The site on this NIPSNAP domain-containing protein from Paenibacillus poses a mixed chemical problem. A binder has to cover aromatic and aliphatic side chains on a β-sheet, satisfy backbone groups along a strand, and accommodate the charged residues nearby. All structures and binding effects described here are computed, not measured.

Target sequence: MKQMDRIIFVEYRILPEAKERYLTVIRRQLKHRPDVVLYEGTDQPNVFVEQWLGTTADDYAALKKLRREGTDGWDEVTACIAGGVDKLHIWEFQRSPIVPEE

Starting binder, a 78-residue miniprotein: RSLADAIKAGEPVFENRDPDTGITVYTAESGMLAMFAEVRKKFPDYWDPDVPDTPELERQVLEFMAAMNADVIAELKQ

The predicted pose of the binder on its target:
Amino acid sequence: MKQMDRIIFVEYRILPEAKERYLTVIRRQLKHRPDVVLYEGTDQPNVFVEQWLGTTADDYAALKKLRREGTDGWDEVTACIAGGVDKLHIWEFQRSPIVPEE
Amino acid sequence: RSLADAIKAGEPVFENRDPDTGITVYTAESGMLAMFAEVRKKFPDYWDPDVPDTPELERQVLEFMAAMNADVIAELKQ
Repeated sequence: MKQMDRIIFVEYRILPEAKERYLTVIRRQLKHRPDVVLYEGTDQPNVFVEQWLGTTADDYAALKKLRREGTDGWDEVTACIAGGVDKLHIWEFQRSPIVPEE
Repeated sequence: RSLADAIKAGEPVFENRDPDTGITVYTAESGMLAMFAEVRKKFPDYWDPDVPDTPELERQVLEFMAAMNADVIAELKQ
């Protein structure tokens, strides 16, 4: 059984002065989402990456709309981003058929 | 971990295919964070709030990511 066919990768840089607010808000936004893992850049302070695991193609379209429109409290995250929504980078990766499944 | 090593370990390969450019980026899950860290180092404009993400900048980022594993992918397709 395939457990994970798709991953959404969301990355952005947080304004240094907004970091405490960002951490408060992002913890709230992710509180009930155990399939999302949050990372901070090791050599790149204030760069954050969200990995949204086990998503579907519909989830990607929905997440792009949600994050770019800033609904359901996501505008509070975007307000912390250096460059705002225009610098919120969202990528989807899917399992490649180049290596067949077992 | 490199893509070649991840494949030997049995990890699946993931891809992002950009419909506008036709460029496909390949990586293992275990390599995604490192790949994007290298993009951030190579393309400071991509992270500059005062510089727009032009289509040319986005193409350059995609080409850079696609090049990282090109040799491994070429061997798989043989």

In the starting model, binder residues 13 to 16 run alongside target residues 92 to 96. The binder's second helix lies across target F9 and F93, the following loop reaches target K87, and the third helix meets target W91 and I98. Each trial makes substitutions in the best design so far, called the template, and is compared with it.

## Trial 1: N16->H/S30->K

Binder N16, in the first strand, hydrogen-bonds to the backbone of target E92 and touches target F93. S30, in the second helix, has no steady target contact.

The predicted interaction with the target benefits, and both substitutions enter the template. H16 keeps the asparagine's contacts and adds target W91, while K30 finds no lasting partner in this model. A ring that can both hydrogen-bond and lie against aromatics plausibly suits this spot, although the trial does not separate the two changes.

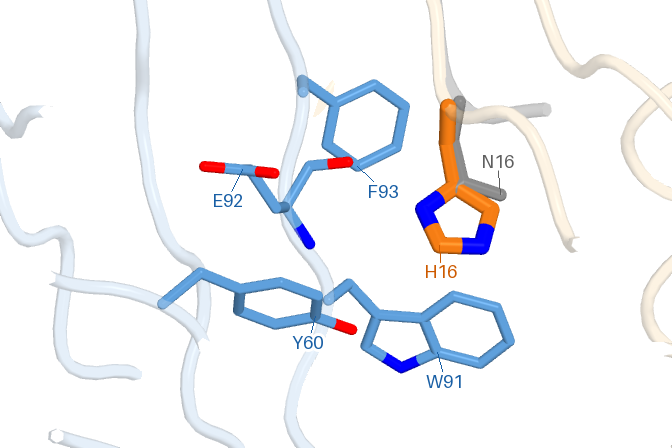
N16->H near target W91, E92 and F93, with the old side chain gray, the new one orange and target residues blue. Only one of the repeated predictions is pictured each time, with dashes for its possible hydrogen bonds; the text counts only contacts that most of the models share.

## Trial 2: K42->R/W47->L/V61->I

Binder loop residue W47 rests against target E11 and Y12. V61, in the third helix, touches target W91, and K42, in the second, has no regular partner.

The way I read the prediction, this is a gain for binding, and all three are carried forward. L47 contacts target Y12, R13 and V47, I61 only grazes W91, and R42 stays unengaged. Binder Y46 trades its packing against W91 for a hydrogen bond. Leucine may fit its surroundings better than bulky tryptophan, but the credit belongs to the group.

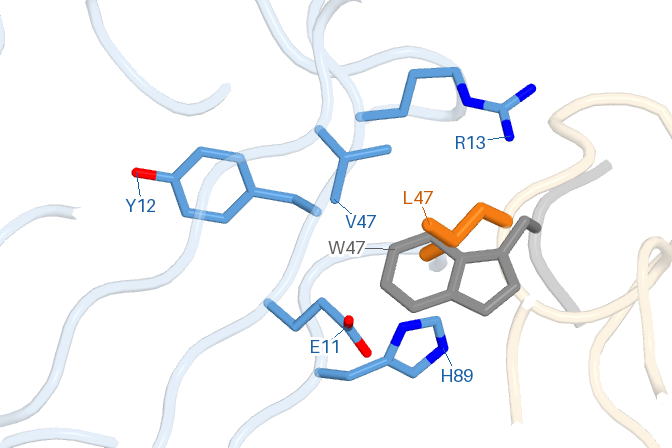
W47->L among target E11, Y12, R13, V47 and H89.

## Trial 3: G31->F

Binder G31 sits in the second helix without a steady target contact.

Predicted binding moves upward, and F31 joins the template. It makes no steady contact either, yet binder F14 now reaches target R6, and binder E29 gains target L53 and a backbone hydrogen bond with Q51. The effect appears indirect: replacing flexible glycine may steady the helix or reposition its neighbors.

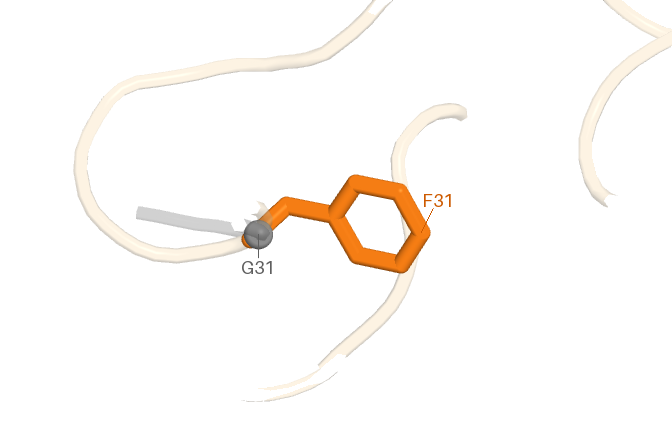
G31->F, with no target residue close enough to draw.

## Trial 4: L33->I/A37->K/D53->Y

In the binder's second helix, L33 lies against target Y39 and V49, and A37 brushes D43. Loop residue D53 forms a salt bridge with target K87 and a hydrogen bond with H89.

In this variant, the modelled bond with the target is about as strong as in the template, which is retained. I33 exchanges V49 for Q51, and K37 leans on D43. Y53 loses the salt bridge but touches H89 and makes a backbone hydrogen bond with target D86. Gains and losses may cancel.

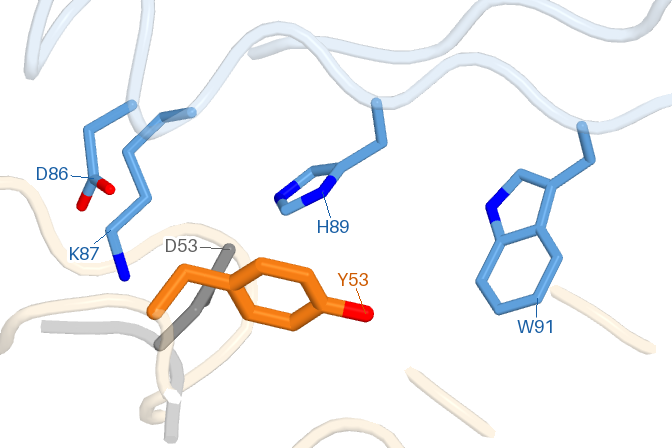
D53->Y beside target D86, K87, H89 and W91.

## Trial 5: E29->L/K30->S/D48->G

Binder loop residue E29 touches target M4, I7 and L53, besides its backbone hydrogen bond with Q51. In the current template, K30 hydrogen-bonds to target Y39, and loop residue D48 has a backbone hydrogen bond with K87.

As far as predicted binding goes, the set is detrimental and is dropped. L29 keeps only I7 and S30 loses Y39, while G48 preserves the backbone bond. The lost contacts at 29 and 30 are a likely cause, though glycine could also loosen the loop.

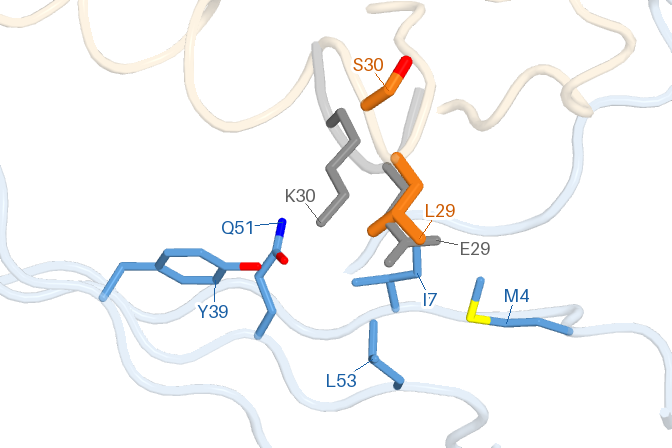
E29->L/K30->S with target M4, I7, Y39, Q51 and L53.

## Trial 6: Y26->R

Binder Y26, in the second strand, lies against target S96 and I98.

Y26->R makes computed binding much weaker, so tyrosine stays. R26 holds I98 but loses S96, and other contacts slip, including binder V13 with target V99 and binder F14 with target R6. A flexible, charged chain is probably a poor replacement for a flat ring against this uncharged stretch.

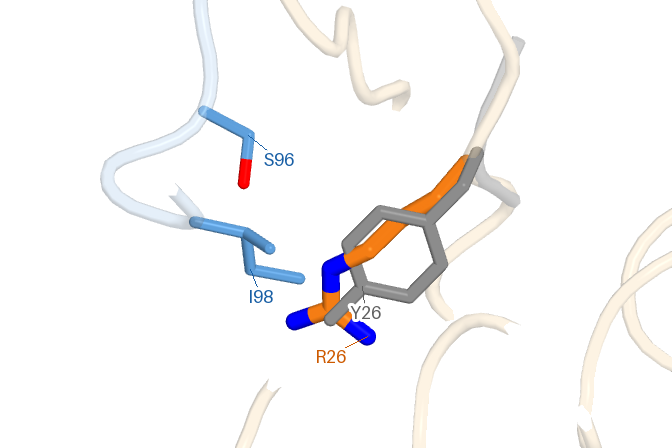
Y26->R next to target S96 and I98.

## Trial 7: F14->Y/E15->Q/H16->A

All three lie in the binder's first strand. F14 contacts target M4, R6, I7 and F93 through R95. E15 pairs backbones with target Q94 and hydrogen-bonds to S96, while H16 engages W91, E92 and F93.

The predicted interaction is essentially unaffected, and the template stands. Y14 keeps all its partners except M4, and Q15 reproduces the glutamate's contacts, suggesting that the charge is dispensable. A16 retains only F93. A neutral total can, however, hide opposing effects.

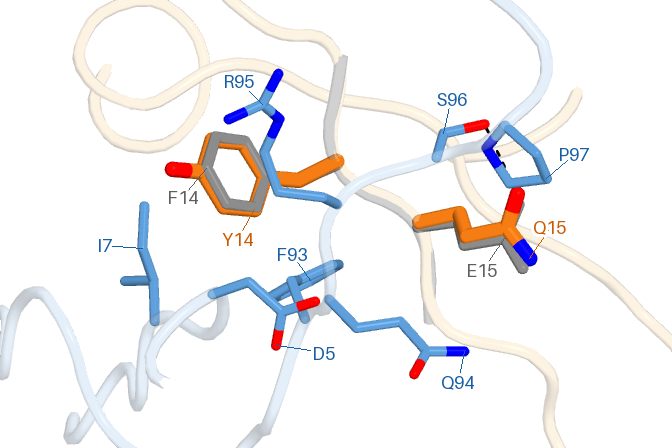
F14->Y/E15->Q with target I7, F93, Q94, R95 and S96.

## Trial 8: V13->K/F14->T/L47->Q

Binder loop residue V13 pairs backbones with target S96 and touches I98 and V99. F14 bridges the target's N-terminal and C-terminal segments, and L47 meets target Y12, R13 and V47.

As I see it, this is a large predicted loss for binding, and nothing is kept. K13 retains just the backbone bond, T14 reaches only target F93 and Q94, and Q47 merely skims R13 and V47. Each substitution replaces a nonpolar side chain with a polar one, so lost hydrophobic burial is the likely shared cause.

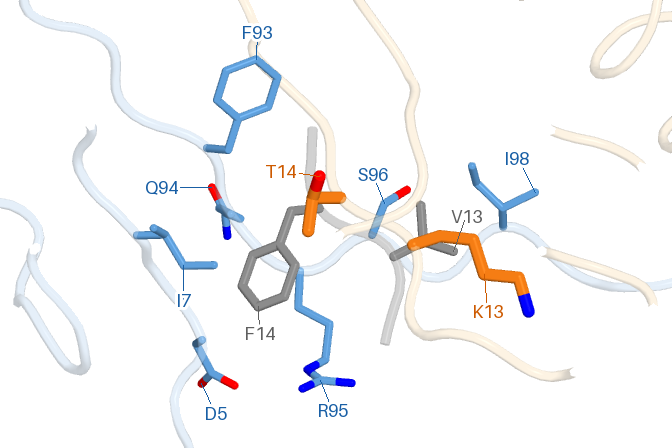
V13->K/F14->T near target I7, F93, Q94, R95, S96 and I98.

## Trial 9: H16->A

Binder H16, now changed alone, touches target W91 and F93 and hydrogen-bonds to the E92 backbone.

The direction for predicted binding is downward, so histidine remains. Alanine again keeps only F93, which supports a role for the ring and its hydrogen bond. The accompanying substitutions in trial 7 may have offset this cost.

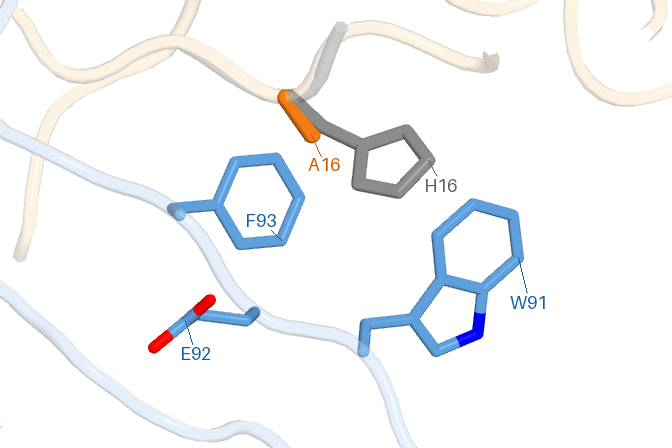
H16->A beside target W91, E92 and F93.

## Trial 10: E29->D

From its loop, binder E29 engages target M4, I7, Q51 and L53.

In the E29->D variant, the bond with the target is predicted to be weaker than in the template, which keeps glutamate. D29 makes only glancing contact with M4, I7 and Q51. Aspartate has the same charge but is one methylene shorter, so reach seems to matter here.

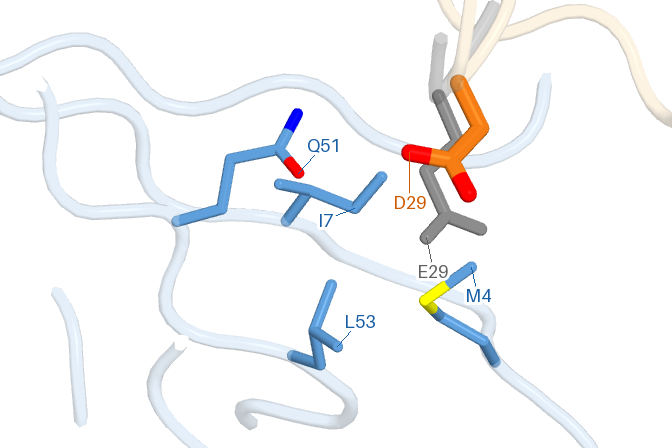
E29->D with target M4, I7, Q51 and L53.

## Trial 11: D53->E/M65->I

Binder D53 makes polar contacts with target K87 and H89, and M65, in the third helix, rests on target W91.

For modelled binding, the pair is roughly neutral and is not adopted. E53 preserves both the salt bridge and the hydrogen bond and adds packing, whereas I65 scarcely reaches W91. This loop may tolerate either acid, or a gain there may mask a loss at 65.

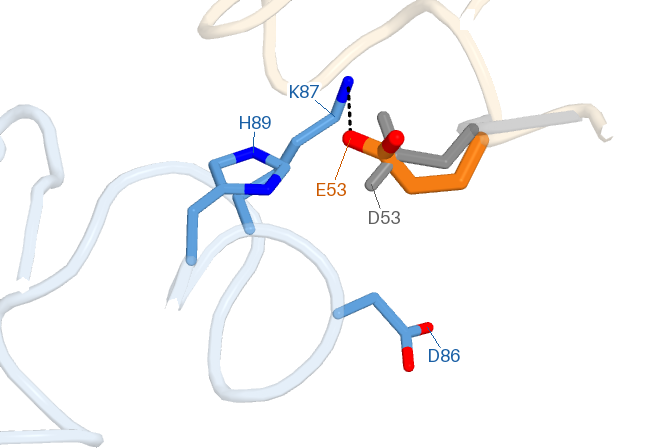
D53->E near target D86, K87 and H89.

## Trial 12: E15->L/I61->L

Binder E15 hydrogen-bonds to target S96 and pairs backbones with Q94. In the current template, I61 sits against target W91.

E15->L/I61->L makes predicted binding weaker and is discarded. L15 keeps the backbone pairing but loses the S96 hydrogen bond, and L61 hardly meets W91. Binder V13, I73 and L76 also lose target I98. Either substitution could be responsible, the first through lost polarity or the second through altered branching.

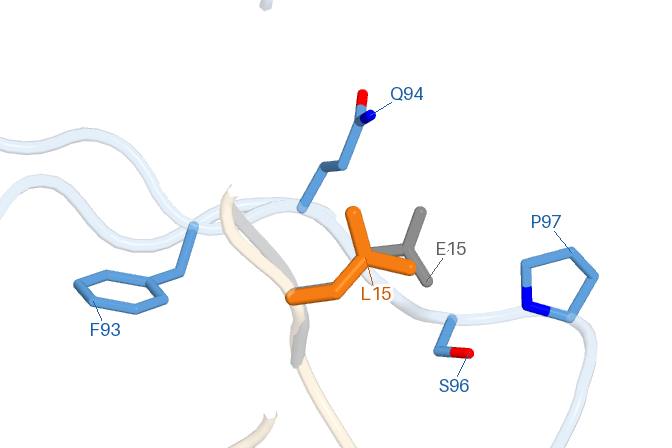
E15->L alongside target F93, Q94, S96 and P97.

## Trial 13: L47->Y

Binder L47 nestles against target Y12, R13 and V47.

The computed interaction suffers, and leucine stays. Y47 hydrogen-bonds to target E11 and gains a backbone hydrogen bond with R13, but gives up the leucine's packing. Binder E29 and M32 also lose target I7, and binder M35 loses F93. The larger ring may shift the binder, costing more than the new hydrogen bonds repay.

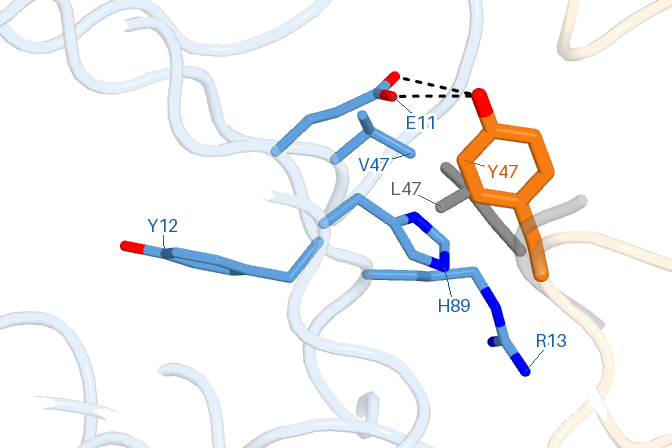
L47->Y among target E11, Y12, R13, V47 and H89.

## Trial 14: E29->L/D48->G/K77->R

Binder E29 spans target M4, I7, Q51 and L53, and D48 has its backbone bond with K87. K77, in the third helix, touches target I98.

I read this prediction as a large loss for binding, and the template is unchanged. L29 again keeps only I7, while G48 and R77 preserve their contacts. As in trial 5, binder F36 and R40 lose packing against target E11. That repetition casts suspicion on the shared E29->L/D48->G, though the contacts do not clearly explain the steeper drop.

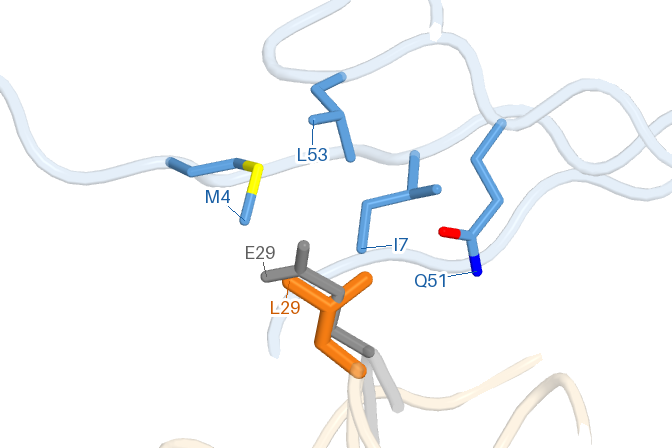
E29->L with target M4, I7, Q51 and L53.

## Trial 15: V13->T/F14->W

Binder V13 touches target S96, I98 and V99. F14 fits between target M4, R6 and I7 and the stretch from F93 to R95.

Predicted binding moves sharply downward, and neither substitution is kept. T13 retains its backbone bond and I98 but loses its other packing. W14 keeps every partner and adds target D5, yet binder Y26 loses S96 and binder E29 loses Q51 and L53. Tryptophan may crowd its neighbors, or threonine may be too polar. Extra contacts at one residue do not guarantee a better interface.

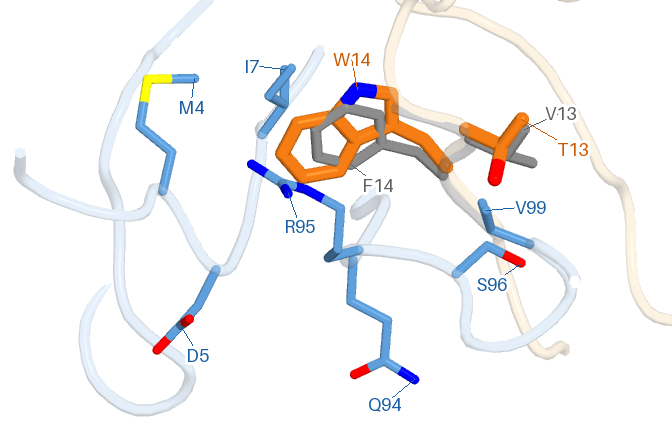
V13->T/F14->W near target M4, D5, I7, R95, S96 and V99.

## Trial 16: Y26->F

The ring of binder Y26 meets target S96 and I98.

In the Y26->F variant, the expected bond with the target is weaker than in the template, so tyrosine is retained. F26 keeps both partners, so local contacts do not explain the result. Binder E29 loses target Q51 and L53, hinting that the hydroxyl helps position that part of the binder.

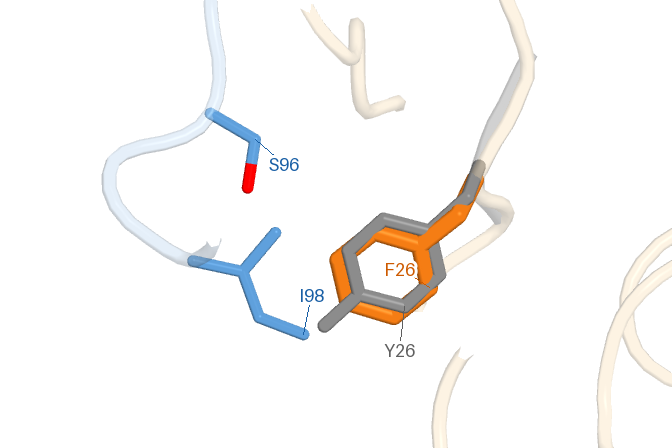
Y26->F next to target S96 and I98.

## The resulting design

The best design is the template from trial 3, carrying N16->H/S30->K/G31->F/K42->R/W47->L/V61->I. It is predicted to bind far better than the start, and its interface is modelled with confidence.

Final sequence: RSLADAIKAGEPVFEHRDPDTGITVYTAEKFMLAMFAEVRKRFPDYLDPDVPDTPELERQILEFMAAMNADVIAELKQ

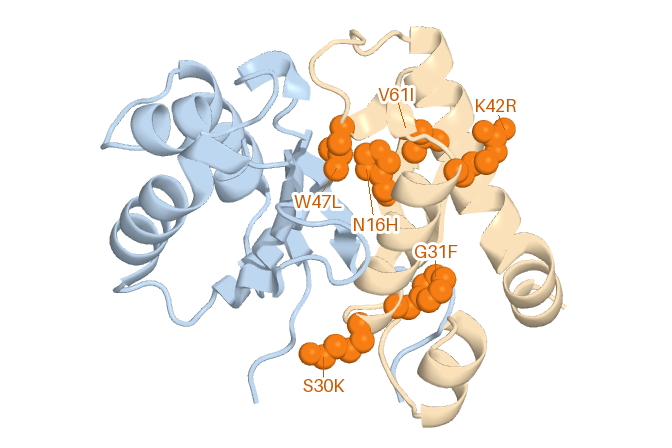
The final complex, with the target pale blue, the binder pale orange and side chains that differ from the start as orange spheres.

## What this target wants

The predictions favor backbone pairing with target Q94 and S96, supported by closely fitted binder side chains: valine at 13, a phenylalanine-sized ring at 14, a hydrogen-bonding residue at 15, histidine at 16 and tyrosine at 26. They also prefer full-length glutamate at 29, leucine at 47, and phenylalanine over glycine at 31, despite its lack of steady target contact.

Binder M32, M35 and F36 cover the target's nonpolar sheet, and binder R40 pairs with target E11 and D43, though none of these is varied. Binder loop backbone groups and an acid at 53 hold target K87, but that position appears tolerant.

The predictions argue against trimming 16 or 29, replacing tyrosine at 26 with arginine or phenylalanine, and enlarging 47. On the less direct evidence of combined substitutions, they also disfavor polar residues at 13, much smaller or larger ones at 14, and leucine at 15 or 29.